# Designing a minibinder against a Desulfurobacteriaceae nitrilase-family protein

The target was the nitrilase/cyanide hydratase and apolipoprotein N-acyltransferase from Desulfurobacteriaceae, possibly a single domain of it.

Target sequence: MEGNSLKKSFKAYAVQFETVTGKFERNYSRFLTFLNLCEKGSLVVIPEVFLTGFYYEDIESAARFSERIVSELLEFSKGLELTLVYTVIEKINNKFFNSVQVIDKGRLLLSRPKIKLFAPMDEDKYFVAGSEKDLKLVETSIGVIAPVICFELRFSEIFLELLKNGAEIFTVSAQWGKARKEHWKVLTSARAIETQRFLVASNGIGEMAGNSIIVDPWGRILSSAGESEGIISGRIDLSVIKQVERKLPMGR

Starting binder sequence: MSKKDSRRLRRLVSILFEKYIEGRSPSEARKFYRRNAGKLGKKARKALKKFVRAIEKRKSTYTVFLAMRELTNLIREASGDGDDDFIDFSR

A model of the two together, with the target as the first chain:
């Protein structure tokens, strides 16, 4: 009974900053100043390709830098007892992927490629897309995390499949453009409401829409950003999932 | 120190850390210590010295980060500044 009585209540953060494409060390150092603000035991959701941007000019150098920094992130995650969710450019068998990764307390628990590539920005020319079999979630020390990557936010079937497989917390790591800001704002809230699950979404700024957000299973906004650089936080209490499901049963 | 001065100094600490990661410039760290040590109480001044020495010795990113975290926490405590839900470094 003791394990069933443990509450999963923890702080979640969404980091919002401008990734400058090709400025690897600058992007990393900027991220670390925000990581400095995060409490021990927290979830930290980070923008898509936060280290490199979509750096196609020398994609192999982007992948090498990313791999080195991931090894450092394992140390931060262990020492600060953090769960980190982000995407990086990853090289596997001479192919390149935009991969979402989940590090939990010093262990890399999940790495999966972006399944829905955004062709208008040339992703399909430089990355290999994942398939439905790559769609995964992972049990962590703070709950069942289902990471989602930017353009994938538009595909409700991705969320419904992850929900069926036991998702408690959706995360969205994105570089979502300003022109589609209102879609971002609607879709992030809608995905939390329709699934009755938590959602933590982290977006870039500059040419990106910002508006990072933390939403609970009832659609309450726990915290939201504007379009400025910063970090937002909210407290996640996983028991709210069952409360919302009892309040409005959806037959799942 | 005031909450405004605390936030300004913590921002300057973050900038020094960013410069270290980007260029590993230990000479700026010693200058930073000389300019700012007198503004701090005993515990925070000791933490500043530790942070500056870690930069000067070109310690690992994680080691320098931990020293920065200790320093910024002590500066925040000295001003009574609480946690912020959103911190904008672009201003």
């Amino acid at each position: 009974m003791e394990g069933n009585s443990l509450k999963k209540s923890f702080k979640a953060y969404a980091v919002q900053f401008e990734t400058v494409t090709g400025k690897f060390e600058r992007n990393y150092s900027r991220f670390l100043t925000f990581l400095n603000l995060c409490e021990k035991g927290s979830l930290v959701v980070i923008p898509e390709v936060f280290l490199t941007g979509f750096y196609y000019e020398d994609i192999e150098s982007a992948a090498r830098f990313s791999e080195r920094i991931v090894s450092e992130l394992l140390e931060f995650s262990k020492g600060l007892e953090l769960t980190l969710v982000y995407t990086v450019i990853e090289k596997i068998n001479n192919k390149f992927f935009n991969s979402v990764q989940v590090i939990d307390k010093g262990r890399l628990l999940l790495s999966r490629p972006k399944i829905k590539l955004f062709a208008p920005m040339d992703e399909d020319k430089y990355f290999v897309a994942g398939s439905e079999k790559d769609l995964k979630l992972v049990e962590t020390s703070i709950g069942v995390i289902a990471p989602v990557i930017c353009f994938e936010l538009r595909f409700s079937e991705i969320f419904l499949e992850l929900l069926k497989n036991g998702a408690e917390i959706f995360t969205v790591s994105a570089q979502w453009g300003k022109a589609r800001k209102e879609h971002w704002k609607v879709l992030t809230s809608a995905r939390a409401i329709e699934t009755q699950r938590f959602l933590v979404a982290s977006n870039g700024i500059g040419e990106m829409a910002g508006n990072s957000i933390i939403v609970d299973p009832w659609g309450r906004i726990l915290s939201s950003a504007g379009e400025s650089e910063g970090i937002i936080s909210g407290r996640i209490d996983l028991s709210v999932i069952k409360q919302v499901e009892r309040k409005l049963p959806m037959g799942r | 120190m005031s909450k405004k001065d605390s936030r300004r100094l913590r921002r300057l600490v973050s900038i020094l850390f960013e410069k270290y990661i980007e260029g590993r410039s230990p000479s700026e760290a010693r200058k930073f210590y000389r300019r700012n040590a007198g503004k701090l109480g005993k515990k925070a001044r000791k933490a500043l010295k530790k942070f500056v020495r870690a930069i000067e010795k070109r310690k690992s990113t994680y080691t320098v980060f931990l020293a920065m975290r200790e320093l910024t926490n002590l500066i925040r405590e000295a001003s009574g500044d609480g946690d912020d839900d959103f911190i904008d470094f672009s201003r």

Every structure here was predicted, and every verdict on binding was computed from those models rather than measured.

## Y to K at position 62

The first design replaced Y with K at position 62, in the binder's fourth helix, and was predicted to be harmful. Y62 had rested against target residues E75, F76 and G79. The lysine still touched E75 and F76 and formed a salt bridge with E75, but it no longer reached G79, and binder T61 lost its contact with F76. A few new contacts elsewhere did not compensate. A broad ring probably covers this patch better than a thin, flexible chain. The starting binder remained the incumbent, the best design so far.

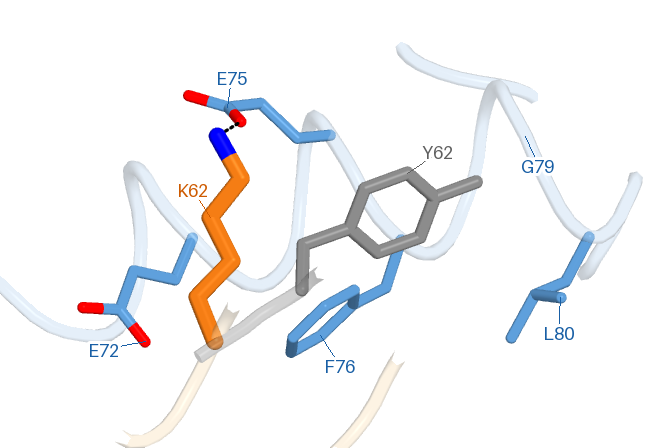
Y to K at binder position 62 near target E72, E75, F76, G79 and L80, with the old side chain gray, the new one orange and target residues blue. Dashes in these pictures mark polar contacts in a single prediction; the discussion ignores those that don't recur across predictions.

## Y to K at position 62 and F to S at position 65

Pairing Y to K at position 62 with F to S at position 65 was predicted to be very harmful. In the incumbent, F65 sat one helical turn from Y62 and lay against target L32, N36 and F76. With both rings gone, the binder could not be placed reliably on the target. Since the lysine alone had done less damage, the small, polar serine likely added to the loss.

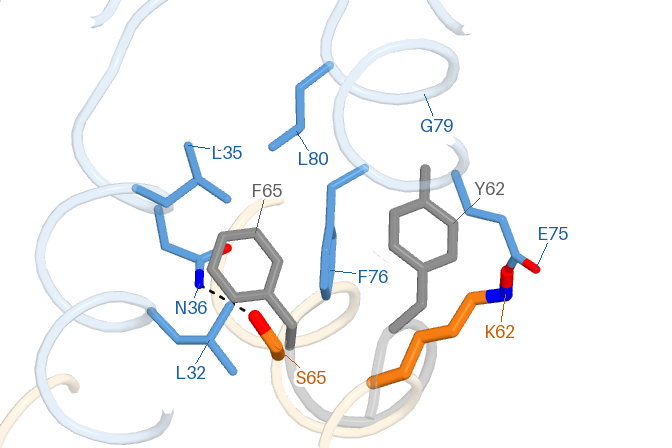
The replacements at binder positions 62 (Y to K) and 65 (F to S), with target L32, L35, N36, E75, F76, G79 and L80.

## T to K at position 72

The replacement of T with K at position 72, farther along the fourth helix, was predicted to be harmful. The threonine had only grazed target N36, and the lysine found no lasting partner. The binder shifted, bringing its R24 into a salt bridge with target E72 but also close to the like-charged target R68. A long, charged side chain may fit poorly here, though the movement makes the cause hard to pin down.

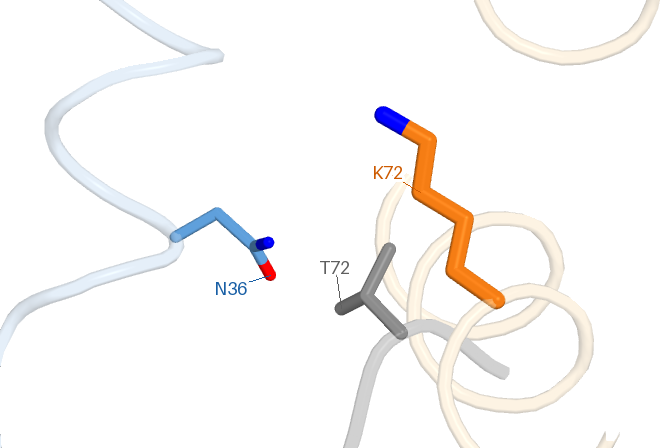
T to K at binder position 72, shown with target N36.

## F to N at position 65

Changing F to N at position 65, on its own, was predicted to be strongly harmful. The asparagine hydrogen-bonded to target N36 and still touched F76, but lost the ring's contact with L32. The binder's tail made new contacts, including a backbone hydrogen bond from I87 to target I231, without rescuing the design. One polar interaction was apparently a poor trade for a ring bridging greasy residues on neighboring target helices.

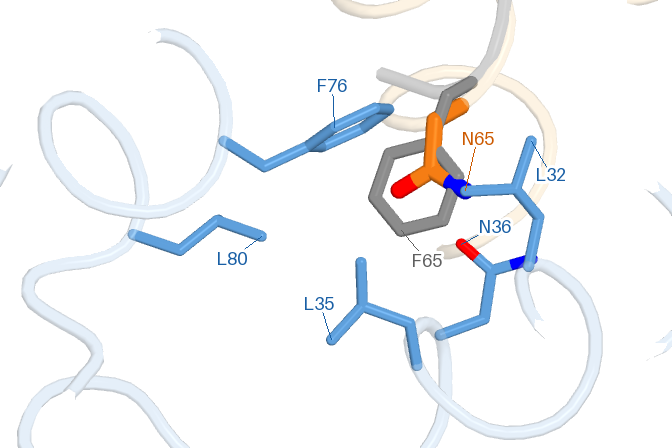
F to N at binder position 65, among target L32, L35, N36, F76 and L80.

## E to Y at position 22 and T to G at position 61

This design combined E to Y at position 22 with T to G at position 61, and the pair was predicted to be very harmful. E22, in the binder's first helix, had leaned on target E25, while T61 had touched F76. The variant gave no trustworthy bound arrangement. Tyrosine adds bulk, and glycine both removes a side chain and tends to destabilize helices, so either or both could have been responsible.

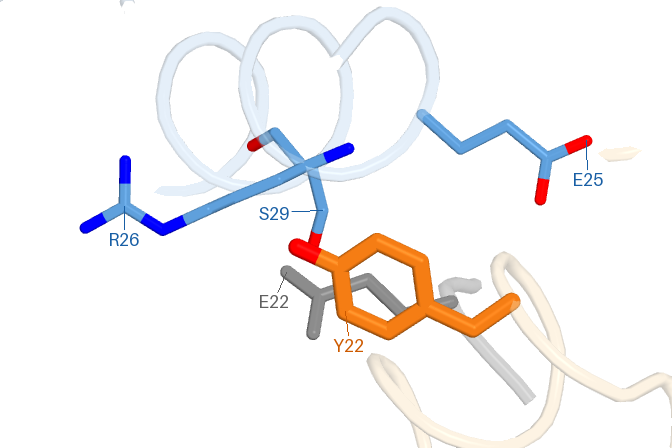
E to Y at binder position 22, with target E25, R26 and S29.

## R to H at position 69

A harmful effect was predicted for R to H at position 69, in the fourth helix. R69 had lain against target N36 and hydrogen-bonded to the backbone of N36 and C38, where a target helix ends. The histidine bonded to both the side chain and backbone of N36 and touched L80, but it did not reach C38. Binder T61 also left F76, while the tail picked up contacts with target K11 and I231. Arginine's length and positive charge may better suit the exposed carbonyl groups at a helix end.

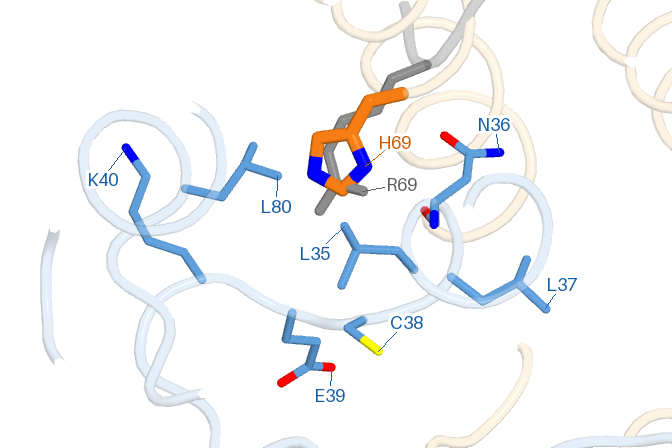
R to H at binder position 69, beside target L35 through K40 and L80.

## E to M at position 22 and F to L at position 65

Together, E to M at position 22 and F to L at position 65 were predicted to be severely harmful. The methionine gave up target E25 and only brushed S29. The leucine held on to N36 and F76 but, like asparagine before it, missed L32. The tail again gained contacts with target K11 and I231. The result suggests that hydrophobicity without the ring's reach is insufficient at 65, although the methionine may share the blame.

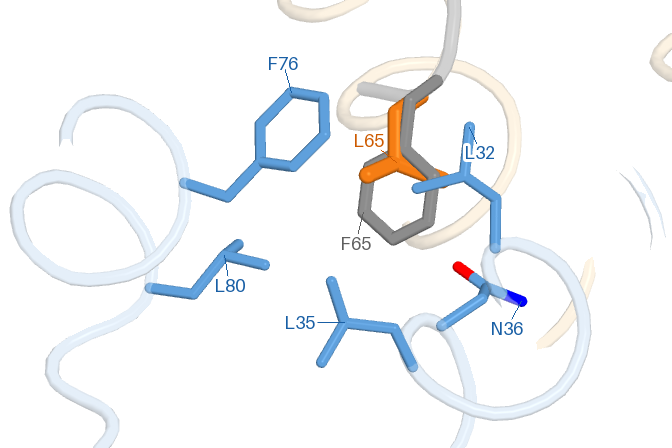
F to L at binder position 65, with target L32, L35, N36, F76 and L80.

## D to L at position 83

Replacing D with L at position 83, in the binder's tail loop, was predicted to be harmful. The aspartate had no consistent target partner, whereas the leucine settled against target L37. That looks like a favorable hydrophobic pairing, so the contacts did not explain the outcome.

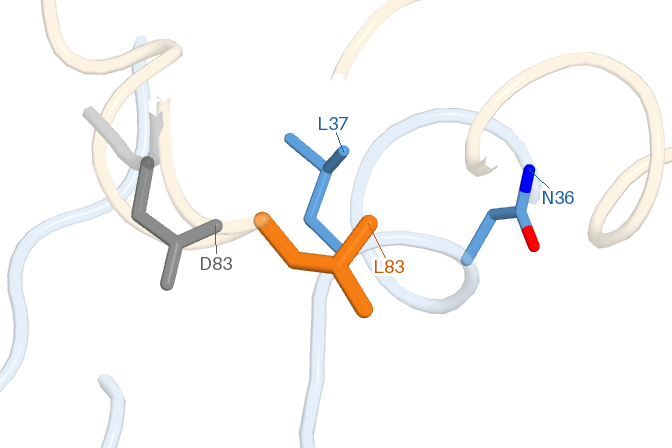
D to L at binder position 83 near target N36 and L37, with the old binder superimposed on the new pose.

## R to P at position 91

R to P at position 91, the binder's last residue, was predicted to be harmless. Neither side chain stayed in contact with the target, which probably explains why losing a charge and stiffening the backbone mattered so little. With no gain, the replacement was not kept.

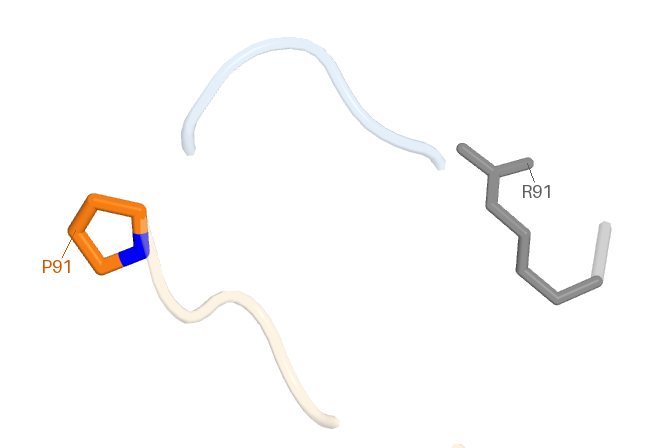
R to P at binder position 91, with the old binder superimposed on the new pose and no target residue near enough to draw.

## E to D at position 18

Shortening E to D at position 18, in the first helix, was predicted to be harmless. The glutamate had rested on target S29, and the aspartate hydrogen-bonded to it. Both acids seemed able to serve this polar spot, and the starting binder stayed the incumbent.

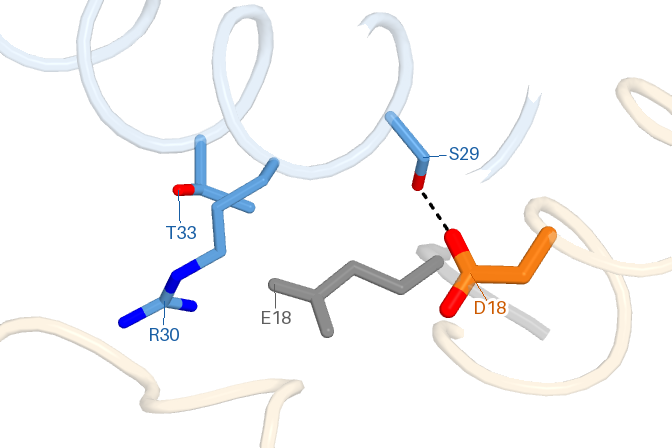
E to D at binder position 18, facing target S29, R30 and T33.

## F to D at position 65

The replacement of F with D at position 65 was predicted to be very harmful. Where the phenylalanine had spanned target L32, N36 and F76, the aspartate left the binder without a dependable docking position. Burying a short, charged side chain among hydrophobic residues is costly, and the result agreed with every earlier loss of this ring.

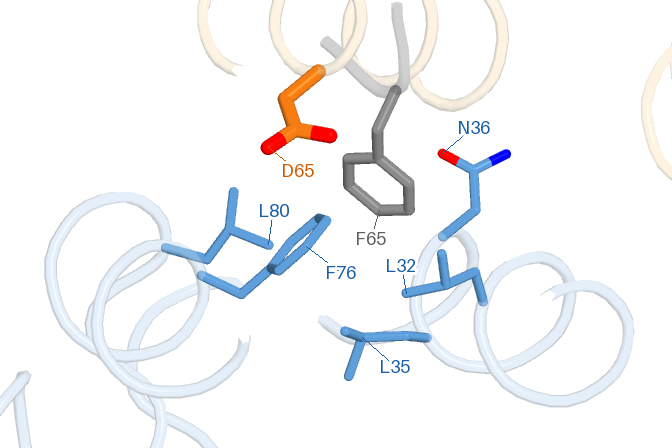
F to D at binder position 65, with the variant superimposed on the earlier design's pose beside target L32, L35, N36, F76 and L80.

## E to Q at position 22 and D to E at position 84

The combination of E to Q at position 22 and D to E at position 84 was predicted to be helpful. Q22 lay against target E25 just as the glutamate had, and position 84, in the tail, made no persistent target contact before or after. Removing a negative charge beside E25 may have eased repulsion, but neither replacement was tried alone, so the credit cannot be assigned. This design became the incumbent, carrying both forward.

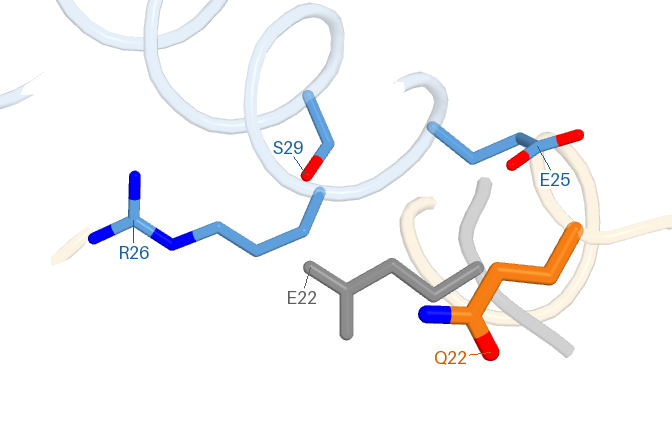
E to Q at binder position 22, near target E25, R26 and S29.

## T to V at position 61

On the new incumbent, T to V at position 61 was predicted to be harmful. In that model T61 had touched target F76 and hydrogen-bonded to target E72. Valine, similar in shape but lacking the hydroxyl, touched both residues without the hydrogen bond, and the binder moved. The hydroxyl may help hold this part of the fourth helix in place, and threonine was retained.

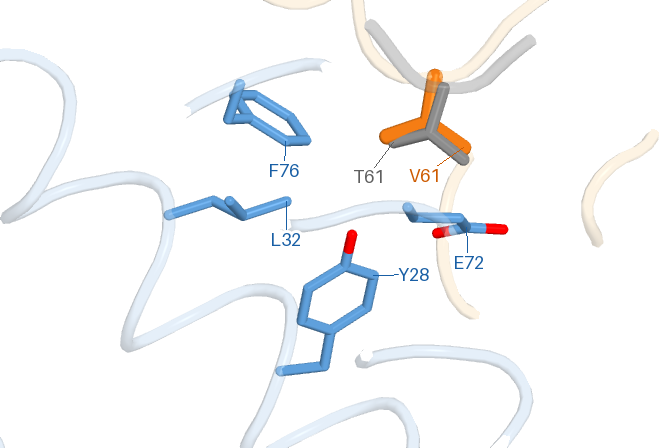
T to V at binder position 61, with target Y28, L32, E72 and F76.

## M to F at position 68

Changing the incumbent's M to F at position 68, in the fourth helix, was predicted to be very helpful. The methionine had made no steady contact with the target. The phenylalanine lay against target N36, and binder I87 gained a contact with L37. A rigid ring plausibly extended the snug surface around N36, already flanked by binder F65 and R69. This design became the incumbent.

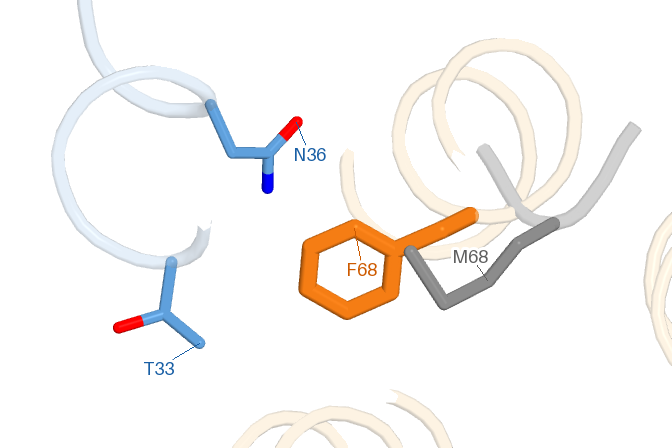
M to F at binder position 68, beside target T33 and N36.

## The resulting binder

The best design overall carried E to Q at position 22, M to F at position 68 and D to E at position 84. It was predicted to bind far better than the start, with a confidently modelled interface.

Final binder sequence: MSKKDSRRLRRLVSILFEKYIQGRSPSEARKFYRRNAGKLGKKARKALKKFVRAIEKRKSTYTVFLAFRELTNLIREASGDGDEDFIDFSR

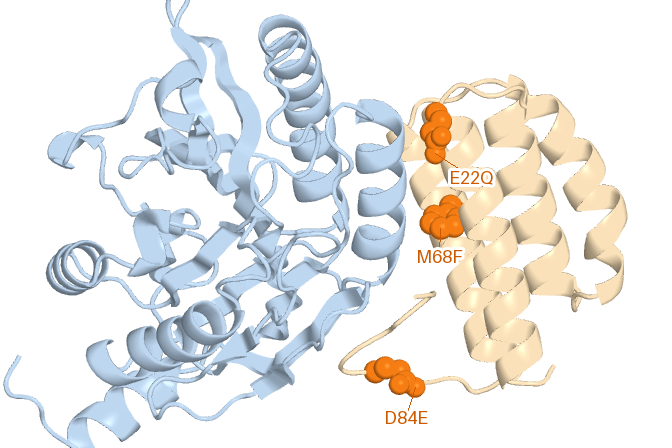
The whole final complex, with the target pale blue, the binder pale orange and the side chains that differ from the start as orange spheres.

## What this target wants from a binder

The predictions favor aromatic side chains along the binder's fourth helix. F65 appeared central, spanning target L32, L35, N36, F76 and L80 in the final model. Y62 covered target E75 and F76, and F68 added a ring against N36. Around these, the models preferred threonine at 61, a long arginine at 69 reaching the backbone of target N36 and C38, and the small T72, which ended up hydrogen-bonded to N36.

On the first helix, binder F17 and I21 supplied hydrophobic contacts with target L32. Either acid was tolerated at 18, and neutral, polar Q22 sat by target E25 and bonded to S29, though its benefit was never isolated. In the tail, D85 paired its backbone with target S233, F86 lay on A225 and G230 to I232, and I87 and F89 met L37. These tail positions were not varied.

The predictions argue against smaller or polar residues at 65, lysine at 62 or 72, histidine at 69, valine at 61 and leucine at 83. Extra contacts alone were a poor guide: several designs gained a salt bridge or hydrogen bond and still fared worse, often while giving up a contact in the fourth helix.